Mutations in a minibinder against a Winkia response regulatory domain-containing protein

Target, a response regulatory domain-containing protein from Winkia: MASEQNPVELLVYSDDKETRETIITAVGHRPGKGLPPVRWHEVATPVAALEAVEEKVFPVAVLDGETAKTSGLVLAKTIADTIDEDHIPAFIFTIARPQDQWLANFSKAAACVPLPIDPKQMQEAVAEVLRQKQ

Starting binder: SMVEIMRQLVEVFKKMSLDEQREFYEEFRQYLEMLEEFGWIDEEEKEELEELLEEAKEFLEEREANN

Predicted structure:
Amino acid sequence: MASEQNPVELLVYSDDKETRETIITAVGHRPGKGLPPVRWHEVATPVAALEAVEEKVFPVAVLDGETAKTSGLVLAKTIADTIDEDHIPAFIFTIARPQDQWLANFSKAAACVPLPIDPKQMQEAVAEVLRQKQ
Amino acid sequence: SMVEIMRQLVEVFKKMSLDEQREFYEEFRQYLEMLEEFGWIDEEEKEELEELLEEAKEFLEEREANN
């Protein structure tokens, strides 16, 4: 059953290195049973994120909503409006408060994870979205 | 903050196509109405979001008048 699988490549955006590391660690090498291992492409700026999604297909992007400059929610809207549809990832956002969920809905989030990041919640969000794409 | 995120989204809106701007404005208006109805924003947030909605409305009206 657990044959060797090619890793899926996921995108993580935040201008804060510790936030990116927290997300990567929370999701782990295999985010759930029956799912492939994951590999991360890290970006710290909107320009780098846009370049990455143009060049590769990421099934999931985890975008930090609470960056110091460009919010991941704003980046997601830019991606959805300017990038070829087949290159648009499913978006998972971090948000400051549960009641800020409306911003994520406005940006057509697949899921949201409130800050501070609960590792189990982040892992489950990524795993669920990946299952939907299988 | 939520207001600052929405301020940035309005700047993105200004670069959208006319059809996308109309959709953005209507969605923003609907969400703000809901937030006010349920009391999910405080008075300061409400005032700032209303100013942003008015900014988006004026931008859209001016663009429609010139097209």

All structures and binding effects described here come from computation rather than experiment.

1. M2Y+L9V+L35K is predicted to diminish binding greatly, leaving no reliable pose. In the starting binder, Met2 rests against the target's Asp100, Trp102 and Leu103, Leu9 against Val74 and Phe106, and Leu35 against Trp102. Adding bulk, shortening a side chain and introducing a charge could each disturb this largely nonpolar fit. The starting binder remains the working design.

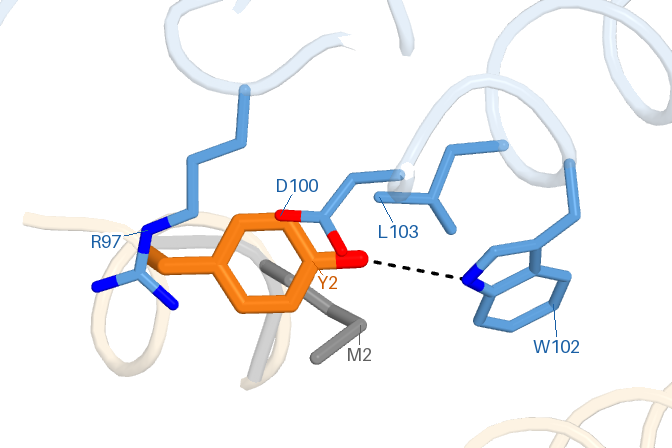
M2Y near target Arg97, Asp100, Trp102 and Leu103, with the old side chain gray, the new one orange and target residues blue. Throughout, dashed lines are the polar contacts of just the one model drawn; the description keeps to bonds found in a majority of the models.

2. M2K+E45K is predicted to diminish binding and is dropped. Lys2 trades methionine's packing for a place near the target's positively charged Arg97, while Lys45 loses the salt bridge that Glu45 makes with that arginine. The binder shifts, and its Met6 and Leu9 leave target Phe106. Both mutations plausibly worsen the charge match with Arg97.

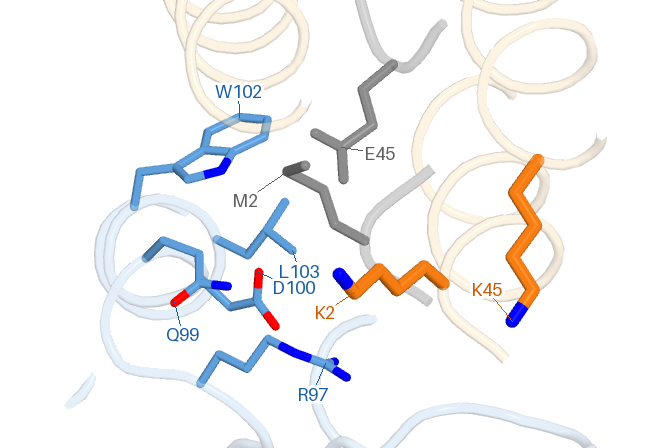
M2K+E45K with target Arg97, Gln99, Asp100, Trp102 and Leu103.

3. E4R+Q30A is predicted to boost binding and becomes the working design. Glu4 has no lasting contact with the target, whereas the longer Arg4 hydrogen-bonds to the backbone of the target's loop at Thr67 and Lys69. Neither Gln30 nor Ala30 engages the target consistently. The new bonds offer an explanation, although alanine may also help by stabilizing the binder's second helix.

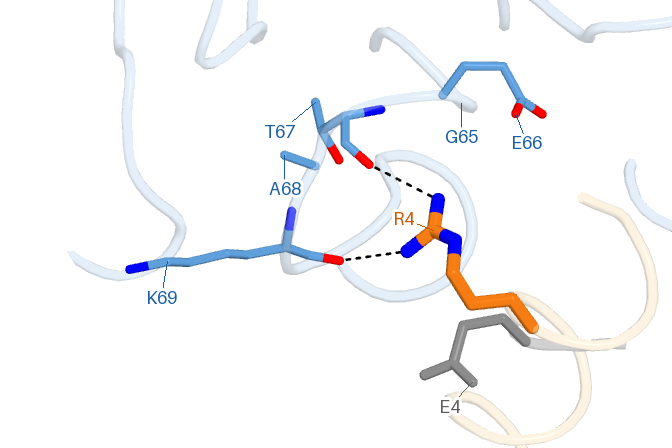
E4R beside the target segment from Gly65 to Lys69.

4. M2D+K15T+E27F is predicted to boost binding substantially, and all three mutations are carried forward. Asp2 exchanges packing against target Trp102 and Leu103 for a salt bridge to Arg97 and a hydrogen bond to Gln99. Thr15 hydrogen-bonds to target Asp81, where Lys15 had no stable partner. Glu27 touched only Phe106, but Phe27 also covers Trp102 and Leu103, a nonpolar patch well suited to an aromatic ring. The binder repositions, bringing its Val12 against target Lys77 and Asp81 and taking its Met6 off Trp102 and Phe106. Each mutation's share of the gain is unresolved.

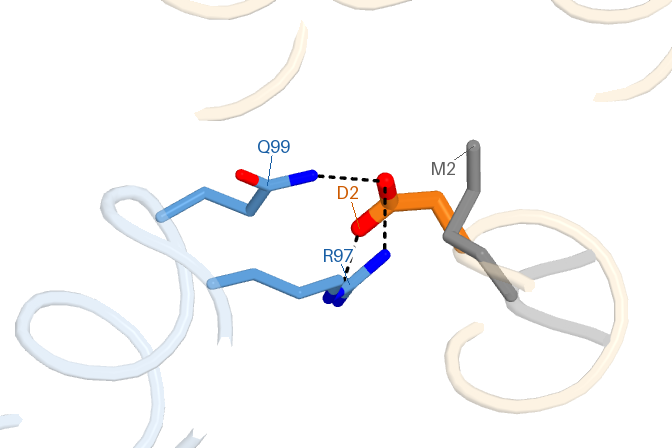
M2D with target Arg97 and Gln99, the old binder superimposed on the new pose.

5. With D2Y+R4V+T15R, a steep drop in binding is predicted, and the working design stands. No dependable pose emerges. Tyrosine cannot reproduce Asp2's salt bridge to target Arg97, and valine lacks the donors with which Arg4 bonds to the Ala68 and Lys69 backbone. Arginine could in principle pair with target Asp81, but may be too long for the place Thr15 occupies.

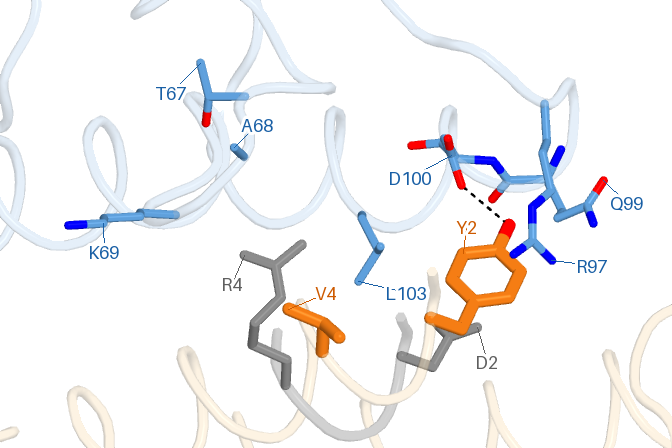
D2Y+R4V with target Thr67 to Lys69, Arg97, Gln99, Asp100 and Leu103.

6. L9Q+E23H is predicted to diminish binding sharply and is discarded, with no credible placement on the target. In the working design, Leu9 lies against target Val74 and Lys77, and Glu23 against Phe106. Glutamine would bring a polar amide into a hydrophobic contact, while histidine changes both shape and charge beside Phe106.

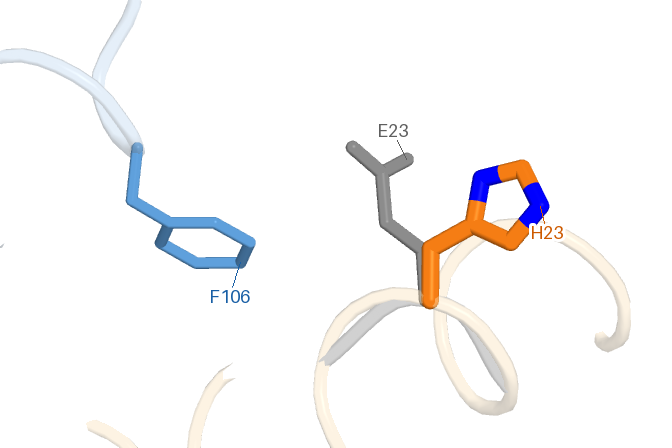
E23H and target Phe106, with the variant overlaid on the working design's pose.

7. Q8H+E23H is also predicted to diminish binding greatly and is not kept. The binder's Gln8 hydrogen-bonds to the backbone of target Lys69 and leans on Val74, a double role that a shorter, rigid histidine may not fill. The pose is again uncertain. Its presence in variants 6 and 7 makes E23H suspect, but it is never tested alone.

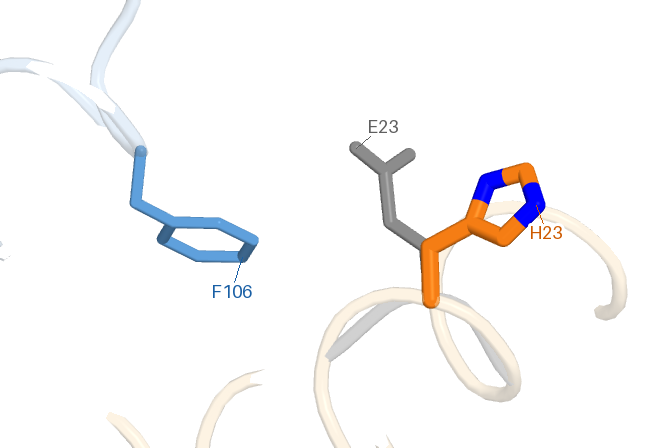
E23H in this variant, superimposed on the working design's pose beside target Phe106.

8. For S1E+F24I, the prediction is much diminished binding without a settled pose, so neither mutation is retained. Ser1 only grazes target Arg97, whereas Phe24 sits against Phe106. Losing that aromatic pairing may cost more than a terminal glutamate could recover near the arginine.

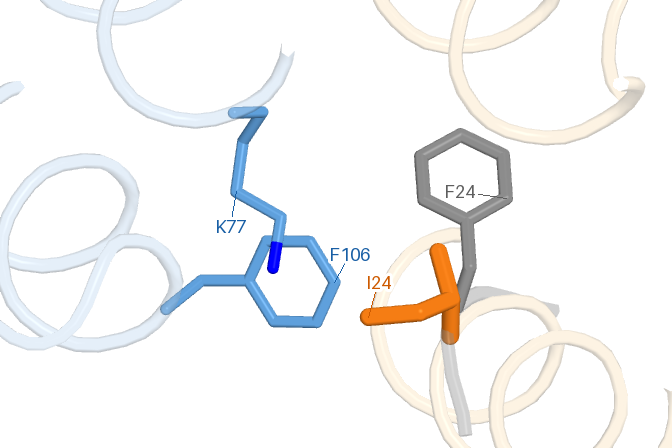
F24I with target Lys77 and Phe106, shown in the working design's pose.

9. F13M+W40Y is predicted to boost binding, giving a new working design. Neither Phe13 nor Met13 contacts the target steadily, and Tyr40, in a binder loop, meets the same Pro98 and Gln99 as the tryptophan did. The binder's Met34 gains contact with target Gln99, while Arg4 loses its bond to Ala68. These small changes do not clearly explain the gain.

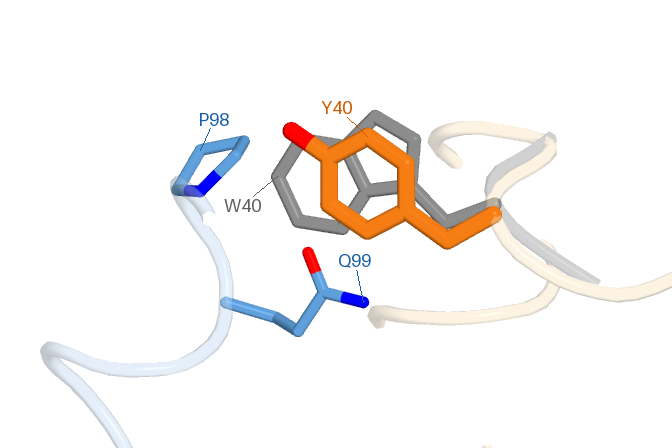
W40Y next to target Pro98 and Gln99.

10. V12D+A30M is predicted to diminish binding severely and is set aside, yielding no trustworthy pose. Val12 fits against the target's Lys77 and Asp81. An aspartate there could attract the lysine, but would probably be repelled by Asp81 and give up nonpolar contact. Methionine also adds bulk where Ala30 just brushes target Trp102.

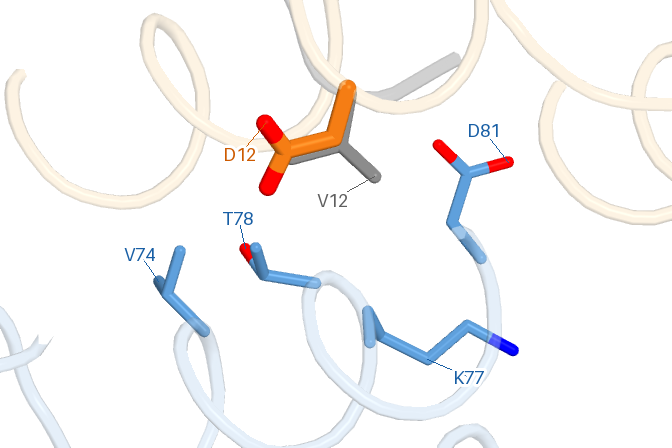
V12D with target Val74, Lys77, Thr78 and Asp81, overlaid on the working design's pose.

11. R4K+F24E is predicted to diminish binding greatly and is not adopted. Lys4 hydrogen-bonds to the backbone of target Ala68 and Lys69, which Arg4 by now only skims. Glu24 stays against Phe106 and adds a salt bridge to Lys77, but the binder's Ile5 loses target Ser71 and Val74. The new polar bonds may fail to offset that lost packing and the placement of a charge against an aromatic ring.

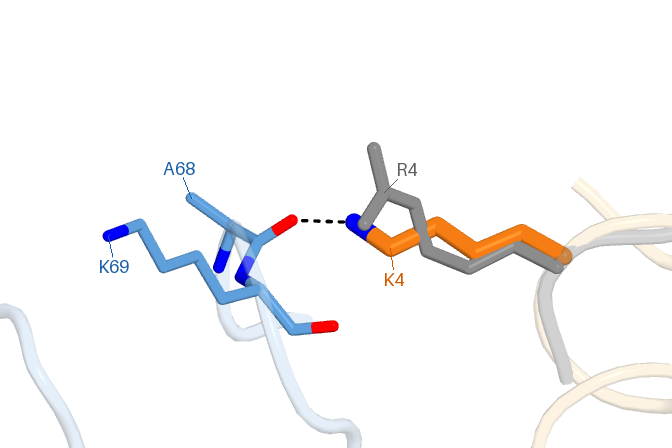
R4K beside target Ala68 and Lys69.

12. A large fall in binding is predicted for D2P+Y40W, leaving the working design unchanged. Pro2 only brushes target Arg97, with neither the salt bridge nor the bond to Gln99. Trp40 keeps contact with Gln99 but not Pro98. The binder's Arg4 regains backbone bonds, yet its Ile5 slips off target Ser71 and Val74. Since earlier working designs accommodate Trp40, proline is the likelier cause.

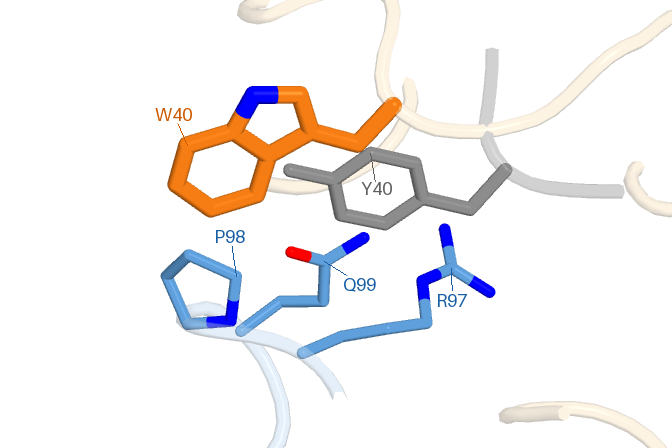
Y40W with target Arg97, Pro98 and Gln99.

13. Q8L+T15E is predicted to diminish binding markedly, with no well-defined pose, and is dropped. Leucine might preserve Gln8's contact with target Val74, but its side chain cannot hydrogen-bond to the Lys69 backbone. Glutamate replaces Thr15's hydroxyl with a negative charge that would probably repel target Asp81.

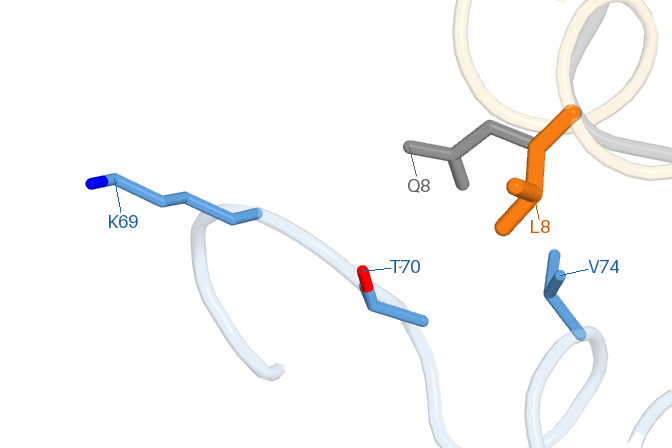
Q8L with target Lys69, Thr70 and Val74, placed in the working design's pose.

14. D2M+R4E+Y40L, which restores the starting residues at positions 2 and 4, is predicted to diminish binding greatly and is not retained. Met2 hardly reaches target Arg97, Glu4 has no persistent contact, and Leu40 meets Gln99 but misses Pro98. The binder's Tyr31 gains a bond to the Gln99 backbone, but Ile5 loses target Val74 and Leu103, and Thr15 loses Asp81. These losses suggest that the whole first helix sits less securely.

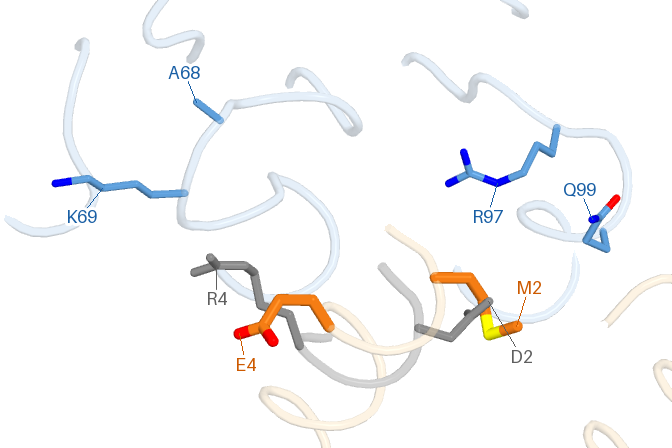
D2M+R4E with target Ala68, Lys69, Arg97 and Gln99.

15. I5L+Q8H is predicted to diminish binding, so the working design is kept. Ile5 nestles among target Ser71, Val74 and Leu103, which Leu5 touches only lightly, suggesting that the branching of the side chain matters. His8 rests against Thr70 and Val74 but lacks glutamine's bond to the Lys69 backbone. The binder's Arg4 picks up a bond to that backbone, while Val12 loses target Lys77 and Thr15 loses Asp81.

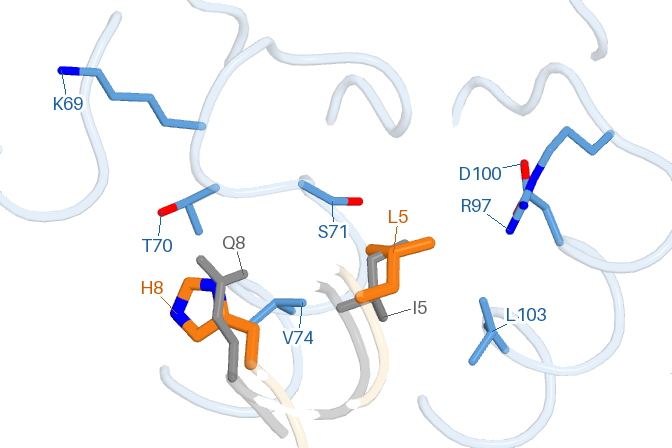
I5L+Q8H with target Lys69 to Ser71, Val74, Arg97, Asp100 and Leu103.

16. Q8T+Y40T is predicted to diminish binding drastically and is discarded without a convincing pose. Threonine is probably too short to span Gln8's distance to the target's Lys69 backbone. At binder position 40, it offers much less surface than tyrosine's ring for covering target Pro98 and Gln99.

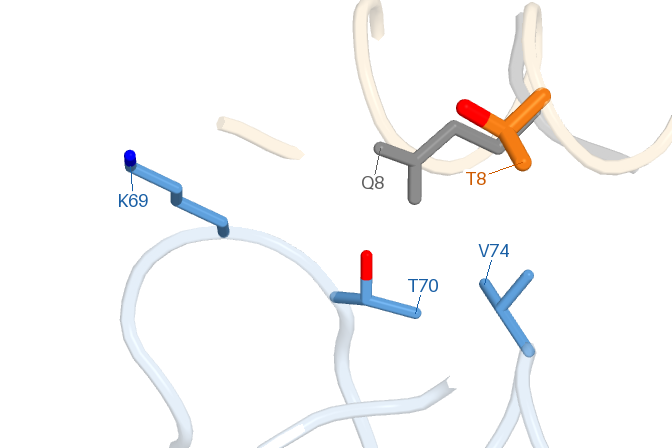
Q8T with target Lys69, Thr70 and Val74, superimposed on the working design's pose.

17. F27N+L35T is predicted to diminish binding strongly and is not carried forward. The binder finds no reliable position. Small, polar asparagine is unlikely to replace Phe27 across the target's Trp102, Leu103 and Phe106. Threonine may also weaken Leu35's contact with target Gln99, and is less suited to a helix.

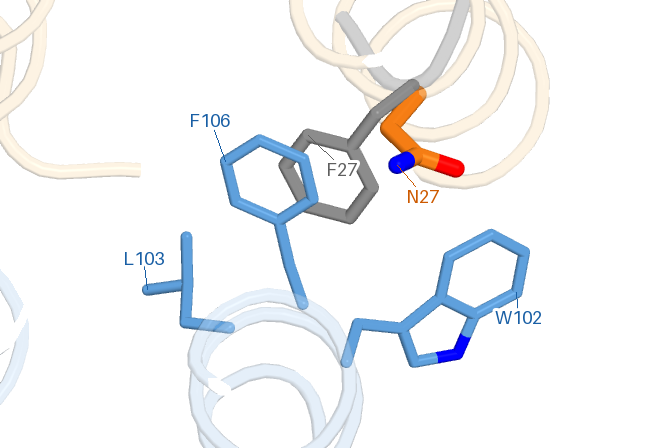
F27N with target Trp102, Leu103 and Phe106, shown in the working design's pose.

The best design overall is variant 9, which carries M2D+E4R+F13M+K15T+E27F+Q30A+W40Y. Its interface is modelled with confidence, and it is predicted to bind far better than the starting binder.

Final binder: SDVRIMRQLVEVMKTMSLDEQREFYEFFRAYLEMLEEFGYIDEEEKEELEELLEEAKEFLEEREANN

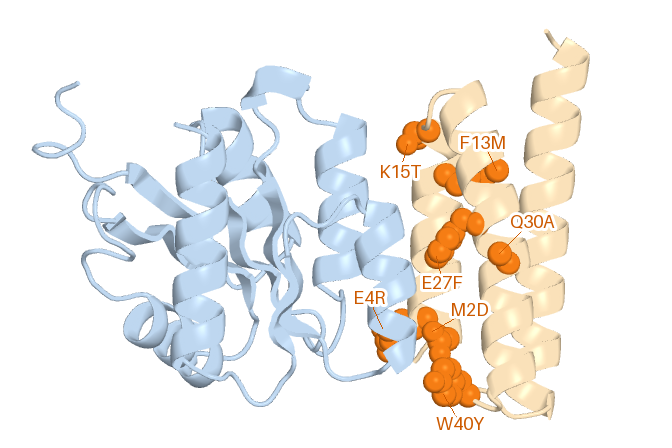
The final complex, with the target pale blue, the binder pale orange and side chains that differ from the start as orange spheres.

For this target, the predictions favor nonpolar packing bordered by a few well-matched polar contacts, although every variant combines mutations and single-position preferences are therefore inferred. The target's Trp102, Leu103 and Phe106 are best covered by aromatic side chains, here the binder's Phe24, Phe27 and Tyr31, with Glu23 also against Phe106. Binder Met34, Leu35 and Tyr40 extend the cover to target Gln99, and the tyrosine ring reaches Pro98. On the binder's first helix, aliphatic Ile5, Leu9 and Val12 follow the target surface formed by Ser71, Val74, Lys77 and Leu103.

The favored polar residues on the binder are an acid at position 2 for target Arg97 and Gln99, glutamine at 8 for the Lys69 backbone, and threonine at 15 for Asp81. Binder Arg4 is retained, but its bonds come and go. The predictions argue against positive charge near target Arg97, against acids at binder positions 12 and 15 near target Asp81 (already close to the binder's Glu20), and against smaller or polar replacements at binder positions 9, 24 and 27, even when they offer a new salt bridge.